The target is ferredoxin from Gloeobacter.

Target sequence: MDGSQPAGSVQDQMWRCIDLCLSAHHMCLATAMHRIELGGEAADLAQVRLLLDCAELCQTHANLMSRQSEFHVRVSPLCAEACNRAATACEMLKDDPQAQACAKACRLASESCEKMTYAGSALGATA

Starting binder sequence: DDDDDDDAAIAARARELFDFYMESHAIIHEAMKSGDKEAAKEVVADRLKELAKYEPKDDDDDDDDDDDDDLLAALRLLWRYIRARLRSFLLQLN

The predicted pose of the binder on its target:
């Protein structure tokens, strides 16, 4: 790794964040369907709504980053919060491989969104 | 007894909706890769037309106060989300 200062390291973080957000988007939708299949307490309307909200925020954040919209830094913390709440809800379905996979995808997306948040805060605090 | 069968039917419809969305996503993605925006718009519009046929129960027992309606309400949320997502693809192509 000698001598290389990656000039595009913020861009690499952005592409990774896009990928993680789209993965969380798909996992949240799959898990919403999964909760409906389980029925009962798993299909609680508030939990299904949370997953759908997280899926939409993840897609929106990915779209903003793909366009390099100035608004992506303002959406990053909201997307991170939604992902953490979705992950917590998924972790409550213990011994459920689908839900556990969704939680992992959401935690990874949240960590990446947080990195985008503070990177934007450090660079664009005057904006 | 009969209520259990209704729940199983709703669960099956949720799986059909999710499968439809994943299929639609793949078809739309492939159409968008072609670079032909008008062809992609037609694909999305056709998938939106087909989605309408999956709309959960539109006139039976449409009261929001029943306890059994929580599962149906969840199915409606999923359907409305998928509709909004497909519409968003169409807007991206304009």
């Amino acid at each position: 790794m000698d001598g290389s200062q990656p000039a595009g390291s913020v861009q690499d973080q952005m592409w990774r964040c896009i990928d993680l957000c789209l993965s969380a988007h798909h996992m949240c939708l799959a898990t919403a369907m999964h909760r409906i299949e389980l029925g009962g307490e798993a299909a609680d309307l508030a939990q299904v709504r949370l997953l759908l909200d997280c899926a939409e925020l993840c897609q929106t954040h990915a779209n903003l980053m793909s366009r390099q919209s100035e608004f992506h830094v303002r959406v990053s913390p909201l997307c991170a919060e939604a992902c953490n709440r979705a992950a917590t809800a998924c972790e409550m379905l213990k011994d459920d491989p689908q839900a556990q996979a969704c939680a992992k995808a959401c935690r990874l997306a949240s960590e990446s969104c947080e990195k985008m948040t503070y990177a934007g805060s450090a660079l664009g605090a005057t904006a | 007894d009969d209520d259990d069968d209704d729940d199983a039917a709703i669960a099956a419809r949720a799986r059909e909706l999710f499968d439809f969305y994943m299929e639609s996503h793949a078809i739309i993605h492939e159409a968008m890769k072609s670079g032909d925006k008008e062809a992609a718009k037609e694909v999305v519009a056709d998938r939106l037309k087909e989605l309408a046929k999956y709309e959960p129960k539109d006139d039976d027992d449409d009261d929001d106060d029943d306890d059994d309606d929580d599962l149906l309400a969840a199915l409606r949320l999923l359907w409305r989300y998928i509709r909004a997502r497909l519409r968003s693809f169409l807007l991206q192509l304009n």

All structures and binding effects here, however believable, are computed predictions and have not been measured.

## Candidate 1

How does F18V+Y81K change the starting binder's prospects?

Result: The candidate is less likely to bind, by the model. It gives up aromatic rings in the binder's first and third helices. Neither version has a reliable placement on the target, so contacts cannot explain the decline. The starting design remains the parent sequence, the one on which each candidate is built.

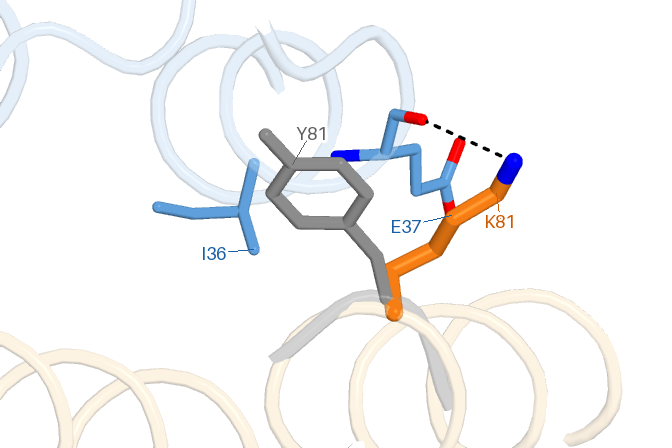
Y81K near target I36 and E37, with the old binder laid onto the new pose, the old side chain gray, the new one orange and target residues blue. Here and below, any dashes link polar atoms that lie close in one sampled model; some don't hold up in repeat predictions, and the text doesn't count them.

## Candidate 2

What follows from F18M+R85T?

Result: Binding becomes less likely in the model. A flexible chain replaces the ring at binder position 18, and a short, neutral one replaces the arginine at 85. The placement is again too uncertain to show which matters, and both are discarded.

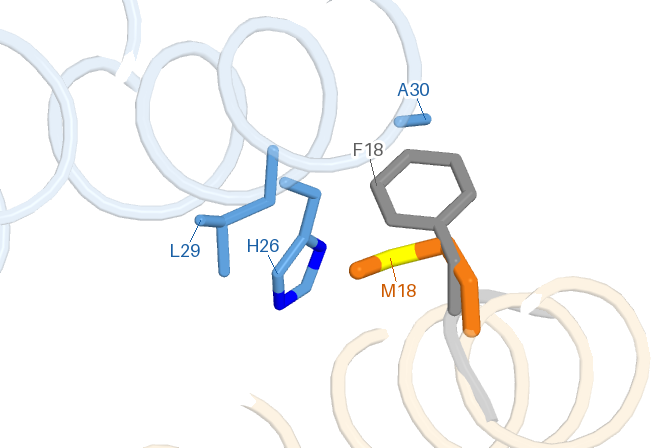
F18M near target H26, L29 and A30, with the old binder laid onto the new pose.

## Candidate 3

What does A74V+L78V do?

Result: By the model, the binder is about as likely to bind as before. These third-helix replacements enlarge one hydrophobic side chain and shrink another, with no dependable pose emerging. The parent sequence stays.

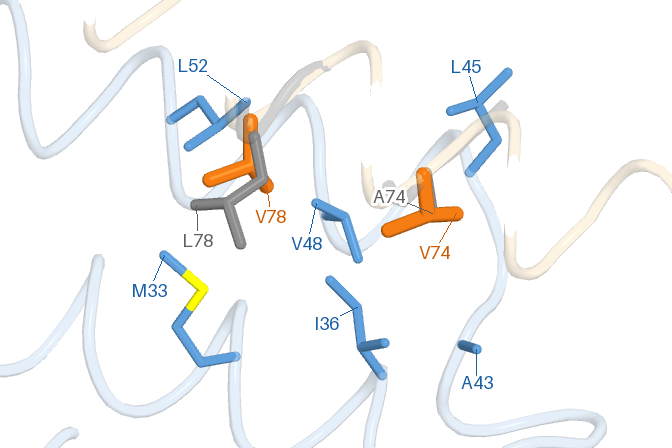
A74V+L78V with target M33, I36, A43, L45, V48 and L52.

## Candidate 4

How does the binder fare with K33R+D70R?

Result: This candidate is more likely to bind, by the model, and becomes the parent sequence. It settles into a credible pose, with binder R70 in the third helix hydrogen-bonding to the backbone of target G40. Binder R33 makes no lasting contact. Arginine's reach and positive charge plausibly suit this loop better than aspartate, given the acidic target residues E41 and D44, although neither replacement is tested alone.

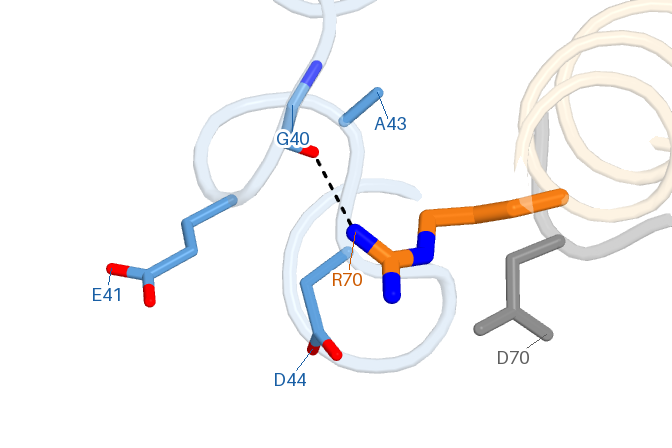
D70R with target G40, E41, A43 and D44.

## Candidate 5

What is the effect of R85Y?

Result: The model finds the binder much less likely to bind. In the parent sequence, binder R85 forms a salt bridge with target E56 and lies against target Q59. With tyrosine there, no reliable pose remains. This polar patch seems to favor arginine's flexible reach and hydrogen-bond donors over a rigid ring. R85 stays.

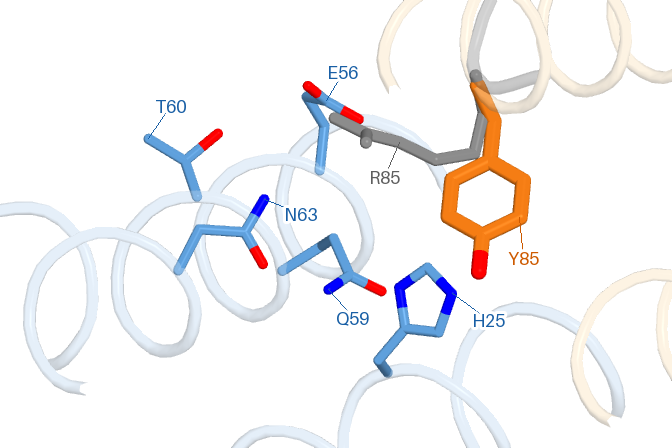
R85Y near target H25, E56 and Q59, with the variant laid onto the earlier design's pose.

## Candidate 6

Where does L71T leave the design?

Result: It is much more likely to bind, by the model. Binder L71 only grazes target I36, G39 and A43, whereas threonine rests against them and hydrogen-bonds to the backbone of target G40. A smaller side chain probably lets the third helix sit closer to this loop, and the hydroxyl may help. L71T enters the parent sequence.

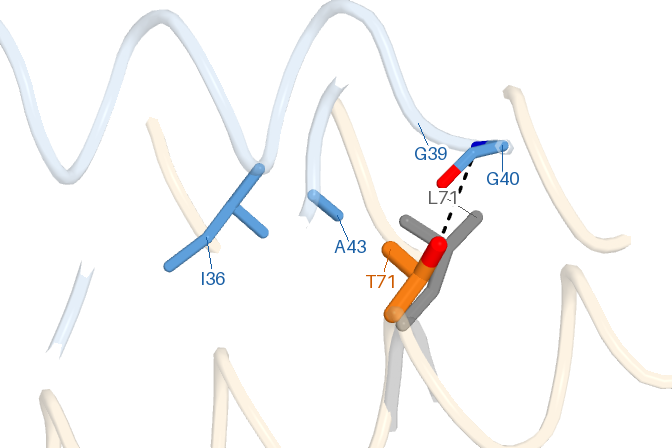
L71T with target I36, G39, G40 and A43.

## Candidate 7

What happens with R15T+R85H+F89H?

Result: The modelled likelihood of binding falls sharply, and the pose becomes unreliable. In the parent sequence, binder R15 lies along target M33 and forms a salt bridge with target E37. Binder R85 pairs with target E56, and both it and binder F89 touch target Q59. Losing the arginines' reach and charge is a plausible cause, but the effects cannot be separated. None is kept.

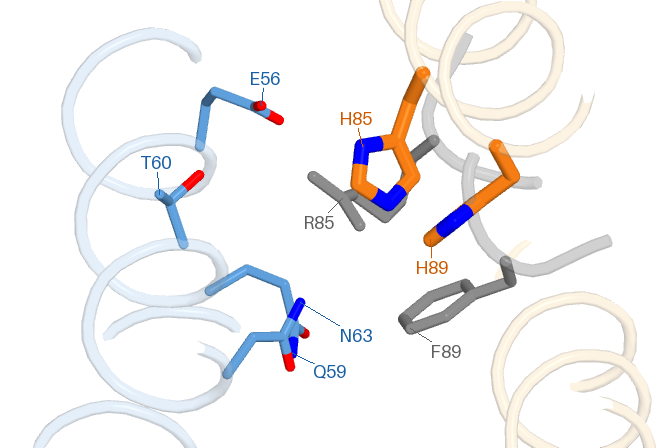
R85H+F89H with target E56, Q59, T60 and N63.

## Candidate 8

How does H25E+K57R compare with the parent sequence?

Result: The model rates it more likely to bind, and both replacements carry forward. Binder H25 hydrogen-bonds to target H26 and Q59; glutamate keeps the bond and close contact with H26 alone. Binder position 57, in a loop, has no stable target contact either way.

Elsewhere, binder Y21 and Y81 lose their contacts with target H25, and binder R85 loses its salt bridge to target E56. A carboxylate may be a better partner for the target's histidine, but the contacts do not readily explain the gain.

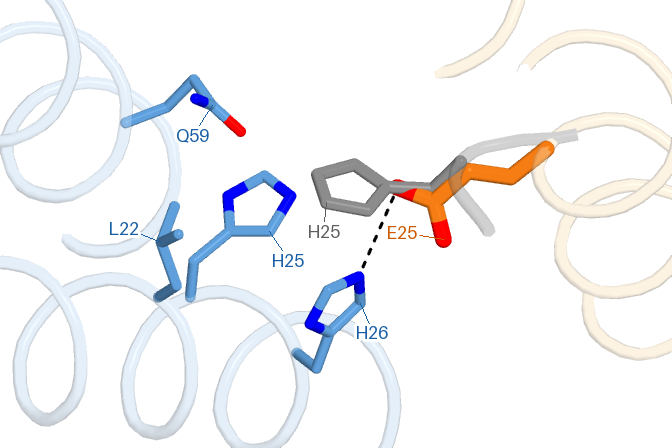
H25E with target L22, H25, H26 and Q59.

## Candidate 9

What comes of R15E+A74E?

Result: With this pair the binder is far less likely to bind, by the model, and has no trustworthy pose. R15E turns the salt-bridge partner of target E37 into a like charge. A74E puts a carboxylate where alanine nestles against hydrophobic target I36 and V48. Either repulsion or a buried charge could account for the loss, and both replacements are dropped.

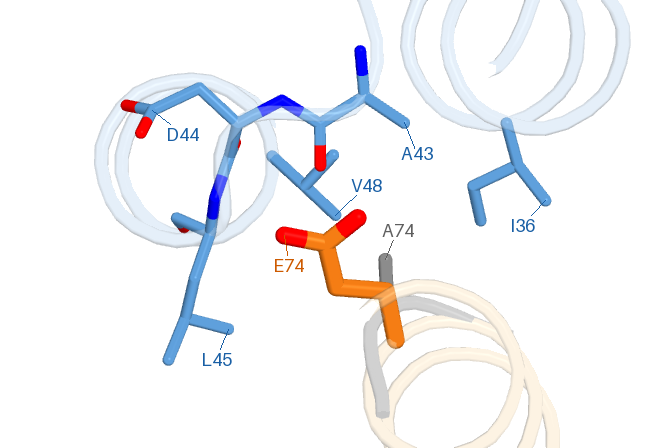
A74E with target I36, A43, D44, L45 and V48.

## Candidate 10

What does the model make of L77M+R85Q?

Result: It predicts that binding is much less likely. At binder position 77, methionine keeps leucine's contacts with target V48, R49 and L52 but loses target L45. Binder Q85 only brushes target H25 and Q59, where arginine hydrogen-bonds to Q59.

Binder Y81 also loses its hydrogen bond to target E56. Together these losses appear to outweigh the firmer contact between binder L75 and target I36. The parent sequence stands.

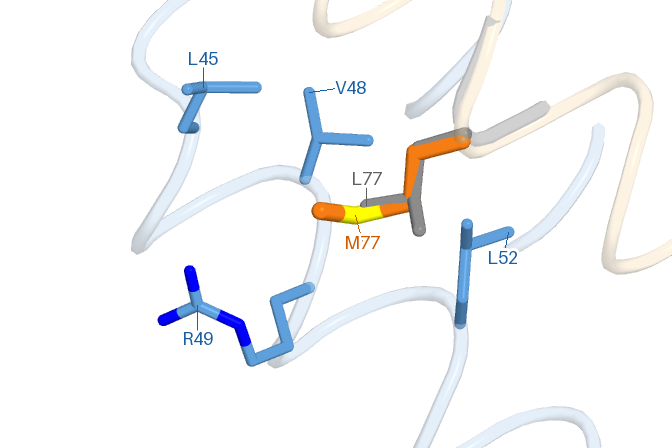
L77M with target L45, V48, R49 and L52.

## Candidate 11

How does F18H+Y21A+D64E affect the binder?

Result: By the model, it is far less likely to bind and cannot be placed with confidence. In the parent sequence, binder F18 covers target L29, A30 and M33, and binder Y21 leans on target L29. Making one ring polar and removing the other probably weakens this hydrophobic cover. Binder D64, in a loop, has no persistent target contact to lose. The candidate is set aside.

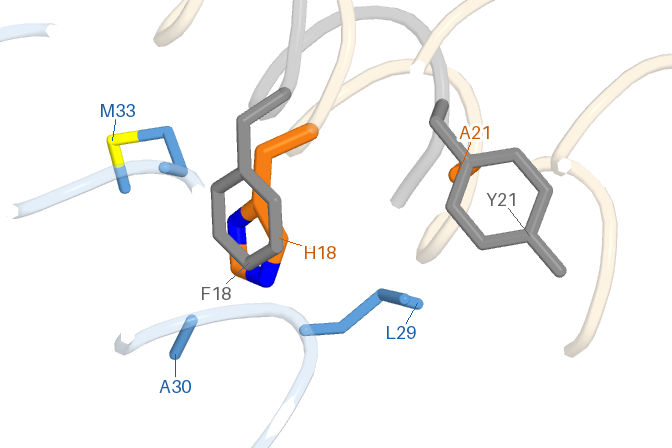
F18H+Y21A with target L29, A30 and M33.

## Candidate 12

What is the outcome of A11Q+R85K?

Result: Binding is much less likely, according to the model. Binder Q11 keeps alanine's contact with target E37 and adds a hydrogen bond to its backbone. Binder K85 forms a salt bridge with target E56 but gives up arginine's hold on target Q59. That hold may matter more than the new bonds, or glutamine may crowd position 11. Neither replacement is retained.

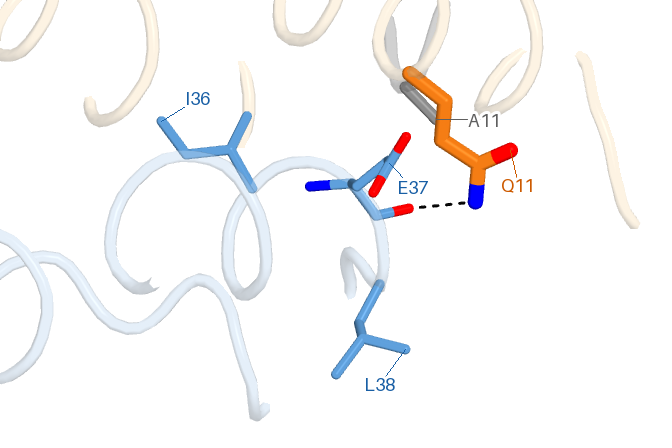
A11Q with target I36, E37 and L38.

## Candidate 13

What difference does I27K make?

Result: The binder is less likely to bind, by the model. Neither side chain at this first-helix position stays in touch with the target, so the contacts offer no explanation. Isoleucine may support the binder's own fold, and it is kept.

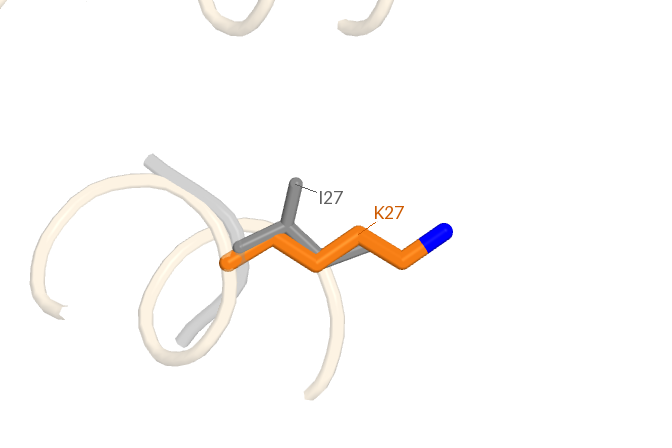
I27K, with no target residue close enough to be drawn.

## Candidate 14

How does E25D+L75N turn out?

Result: The model judges this candidate far less likely to bind and finds no dependable pose. Aspartate keeps the charge of binder E25 but is shorter, and may fail to reach target H26. Binder L75 only skims target I36, though asparagine, a poor helix former, could unsettle the third helix. Both explanations remain open, and the parent sequence is unchanged.

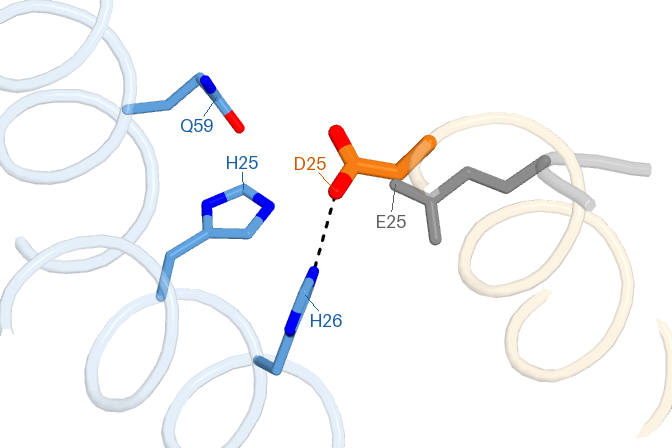
E25D with target H25, H26 and Q59.

## Candidate 15

What does L78A+R85K bring?

Result: A large drop in the modelled likelihood of binding. Binder L78 spans target M33 and I36, while alanine reaches only M33, although binder L75 closes in on I36. Binder K85 again trades target Q59 for a salt bridge with target E56. Its presence in both this candidate and candidate 12 casts suspicion on lysine, but the smaller hydrophobic side chain could contribute too. Both are left out.

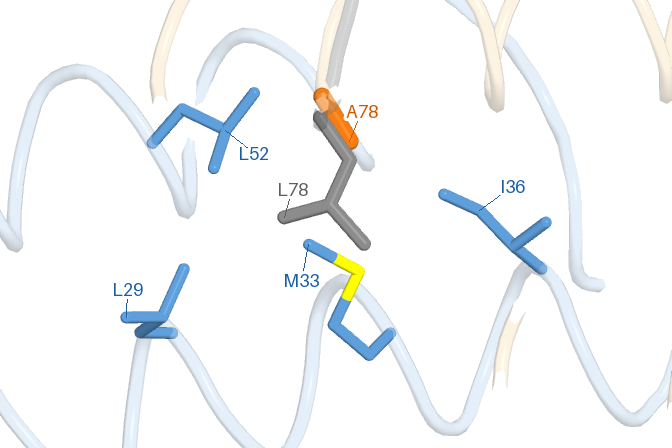
L78A with target L29, M33, I36 and L52.

## Candidate 16

Where does Y21H+L75A+L78I lead?

Result: The design is much less likely to bind, by the model. Binder H21 makes only glancing contact with target L29, which tyrosine presses against. Binder position 75 stays at the fringe of target I36. Binder I78 keeps target M33 and I36 and adds target A32, V48 and L52.

Wider contact is therefore no guarantee of a better prediction. Thinner cover of target L29 or poorer packing within the binder may be responsible. None of these replacements carries forward.

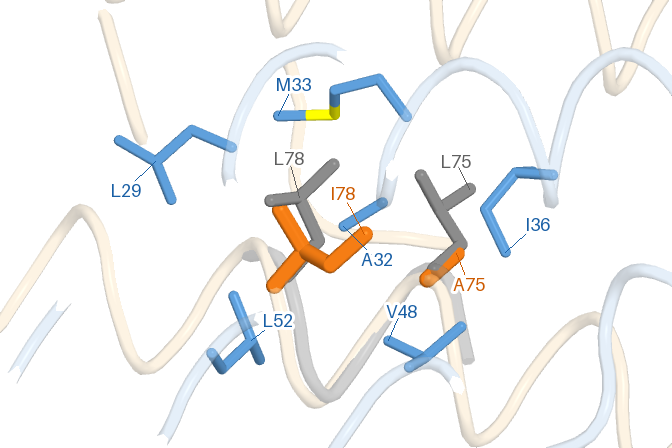
L78I+L75A with target L29, A32, M33, I36, V48 and L52.

## Candidate 17

How does the model respond to R13Q+T71A+R87E?

Result: It finds the binder more likely to bind, and this becomes the parent sequence. Binder positions 13 and 87 have no regular target contact before or after. Binder A71 touches target I36 and A43 more lightly than threonine does, while binder R70 gains contact with target D44.

The hydroxyl at position 71 thus looks dispensable, and small size may be what counts. Changes in surface charge could also contribute, so no single replacement can take the credit.

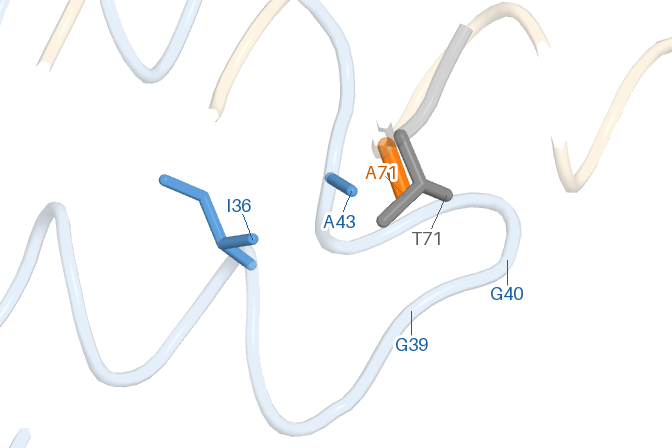
T71A with target I36, G39, G40 and A43.

## Candidate 18

What happens when F18H+Y21A is made in this parent sequence?

Result: The candidate is far less likely to bind, by the model. Binder H18 still meets target L29, A30 and M33, but is more polar than phenylalanine, and binder A21 scarcely reaches target L29. Binder E25 sits less snugly against target H26, and binder R70 loses its hold on target G40.

The pair is damaging even without the D64E of candidate 11, probably because this patch needs hydrophobic bulk. Both replacements are dropped.

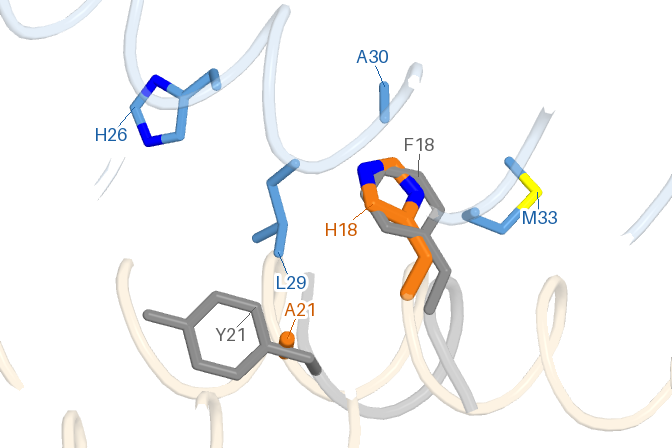
F18H+Y21A with target H26, L29, A30 and M33.

## The final design

The best design overall is candidate 17, carrying R13Q+H25E+K33R+K57R+D70R+L71A+R87E. By the model, it is far more likely to bind than the starting design, and its interface is predicted with confidence.

Final binder sequence: DDDDDDDAAIAAQARELFDFYMESEAIIHEAMRSGDKEAAKEVVADRLKELAKYEPRDDDDDDDDDDDDRALAALRLLWRYIRARLESFLLQLN

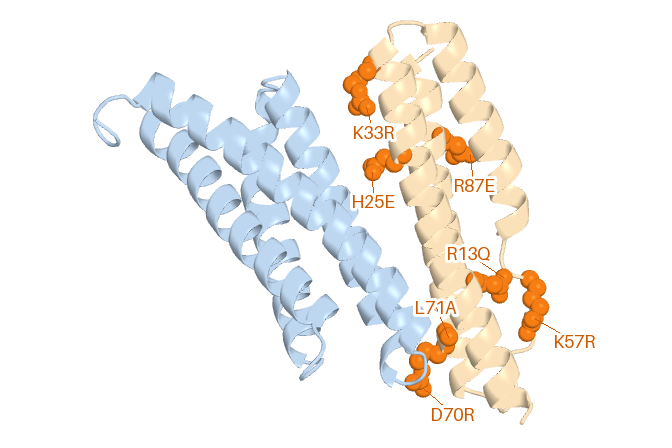
The whole final complex, with the target pale blue, the binder pale orange and side chains that differ from the start shown as orange spheres.

## What the predictions favor

The predictions favor two binder helices covering a hydrophobic stretch of the target. In the first helix, aromatic F18 and Y21 lie over target L29, with F18 extending to target A30 and M33. In the third, small A74 fits against target I36 and V48, L77 against target L45, R49 and L52, and L78 against target M33 and I36. Binder Y81 bridges target L29 and L52 and hydrogen-bonds to target E56.

Around this core, the model prefers long polar side chains: binder R15 for target E37, binder E25 for target H26, binder R70 for the backbone of target G40, and binder R85 for target Q59. Beside the target's G40 loop, binder position 71 does better with threonine or alanine than with leucine.

The predictions argue against replacing binder R85, even with lysine. They also disfavor shrinking the hydrophobic core or making it polar, placing negative charge at binder positions 15 and 74, shortening binder E25, and putting lysine at binder position 27. Of these changes, only R85Y and I27K are tested alone, so the other warnings rest on combinations.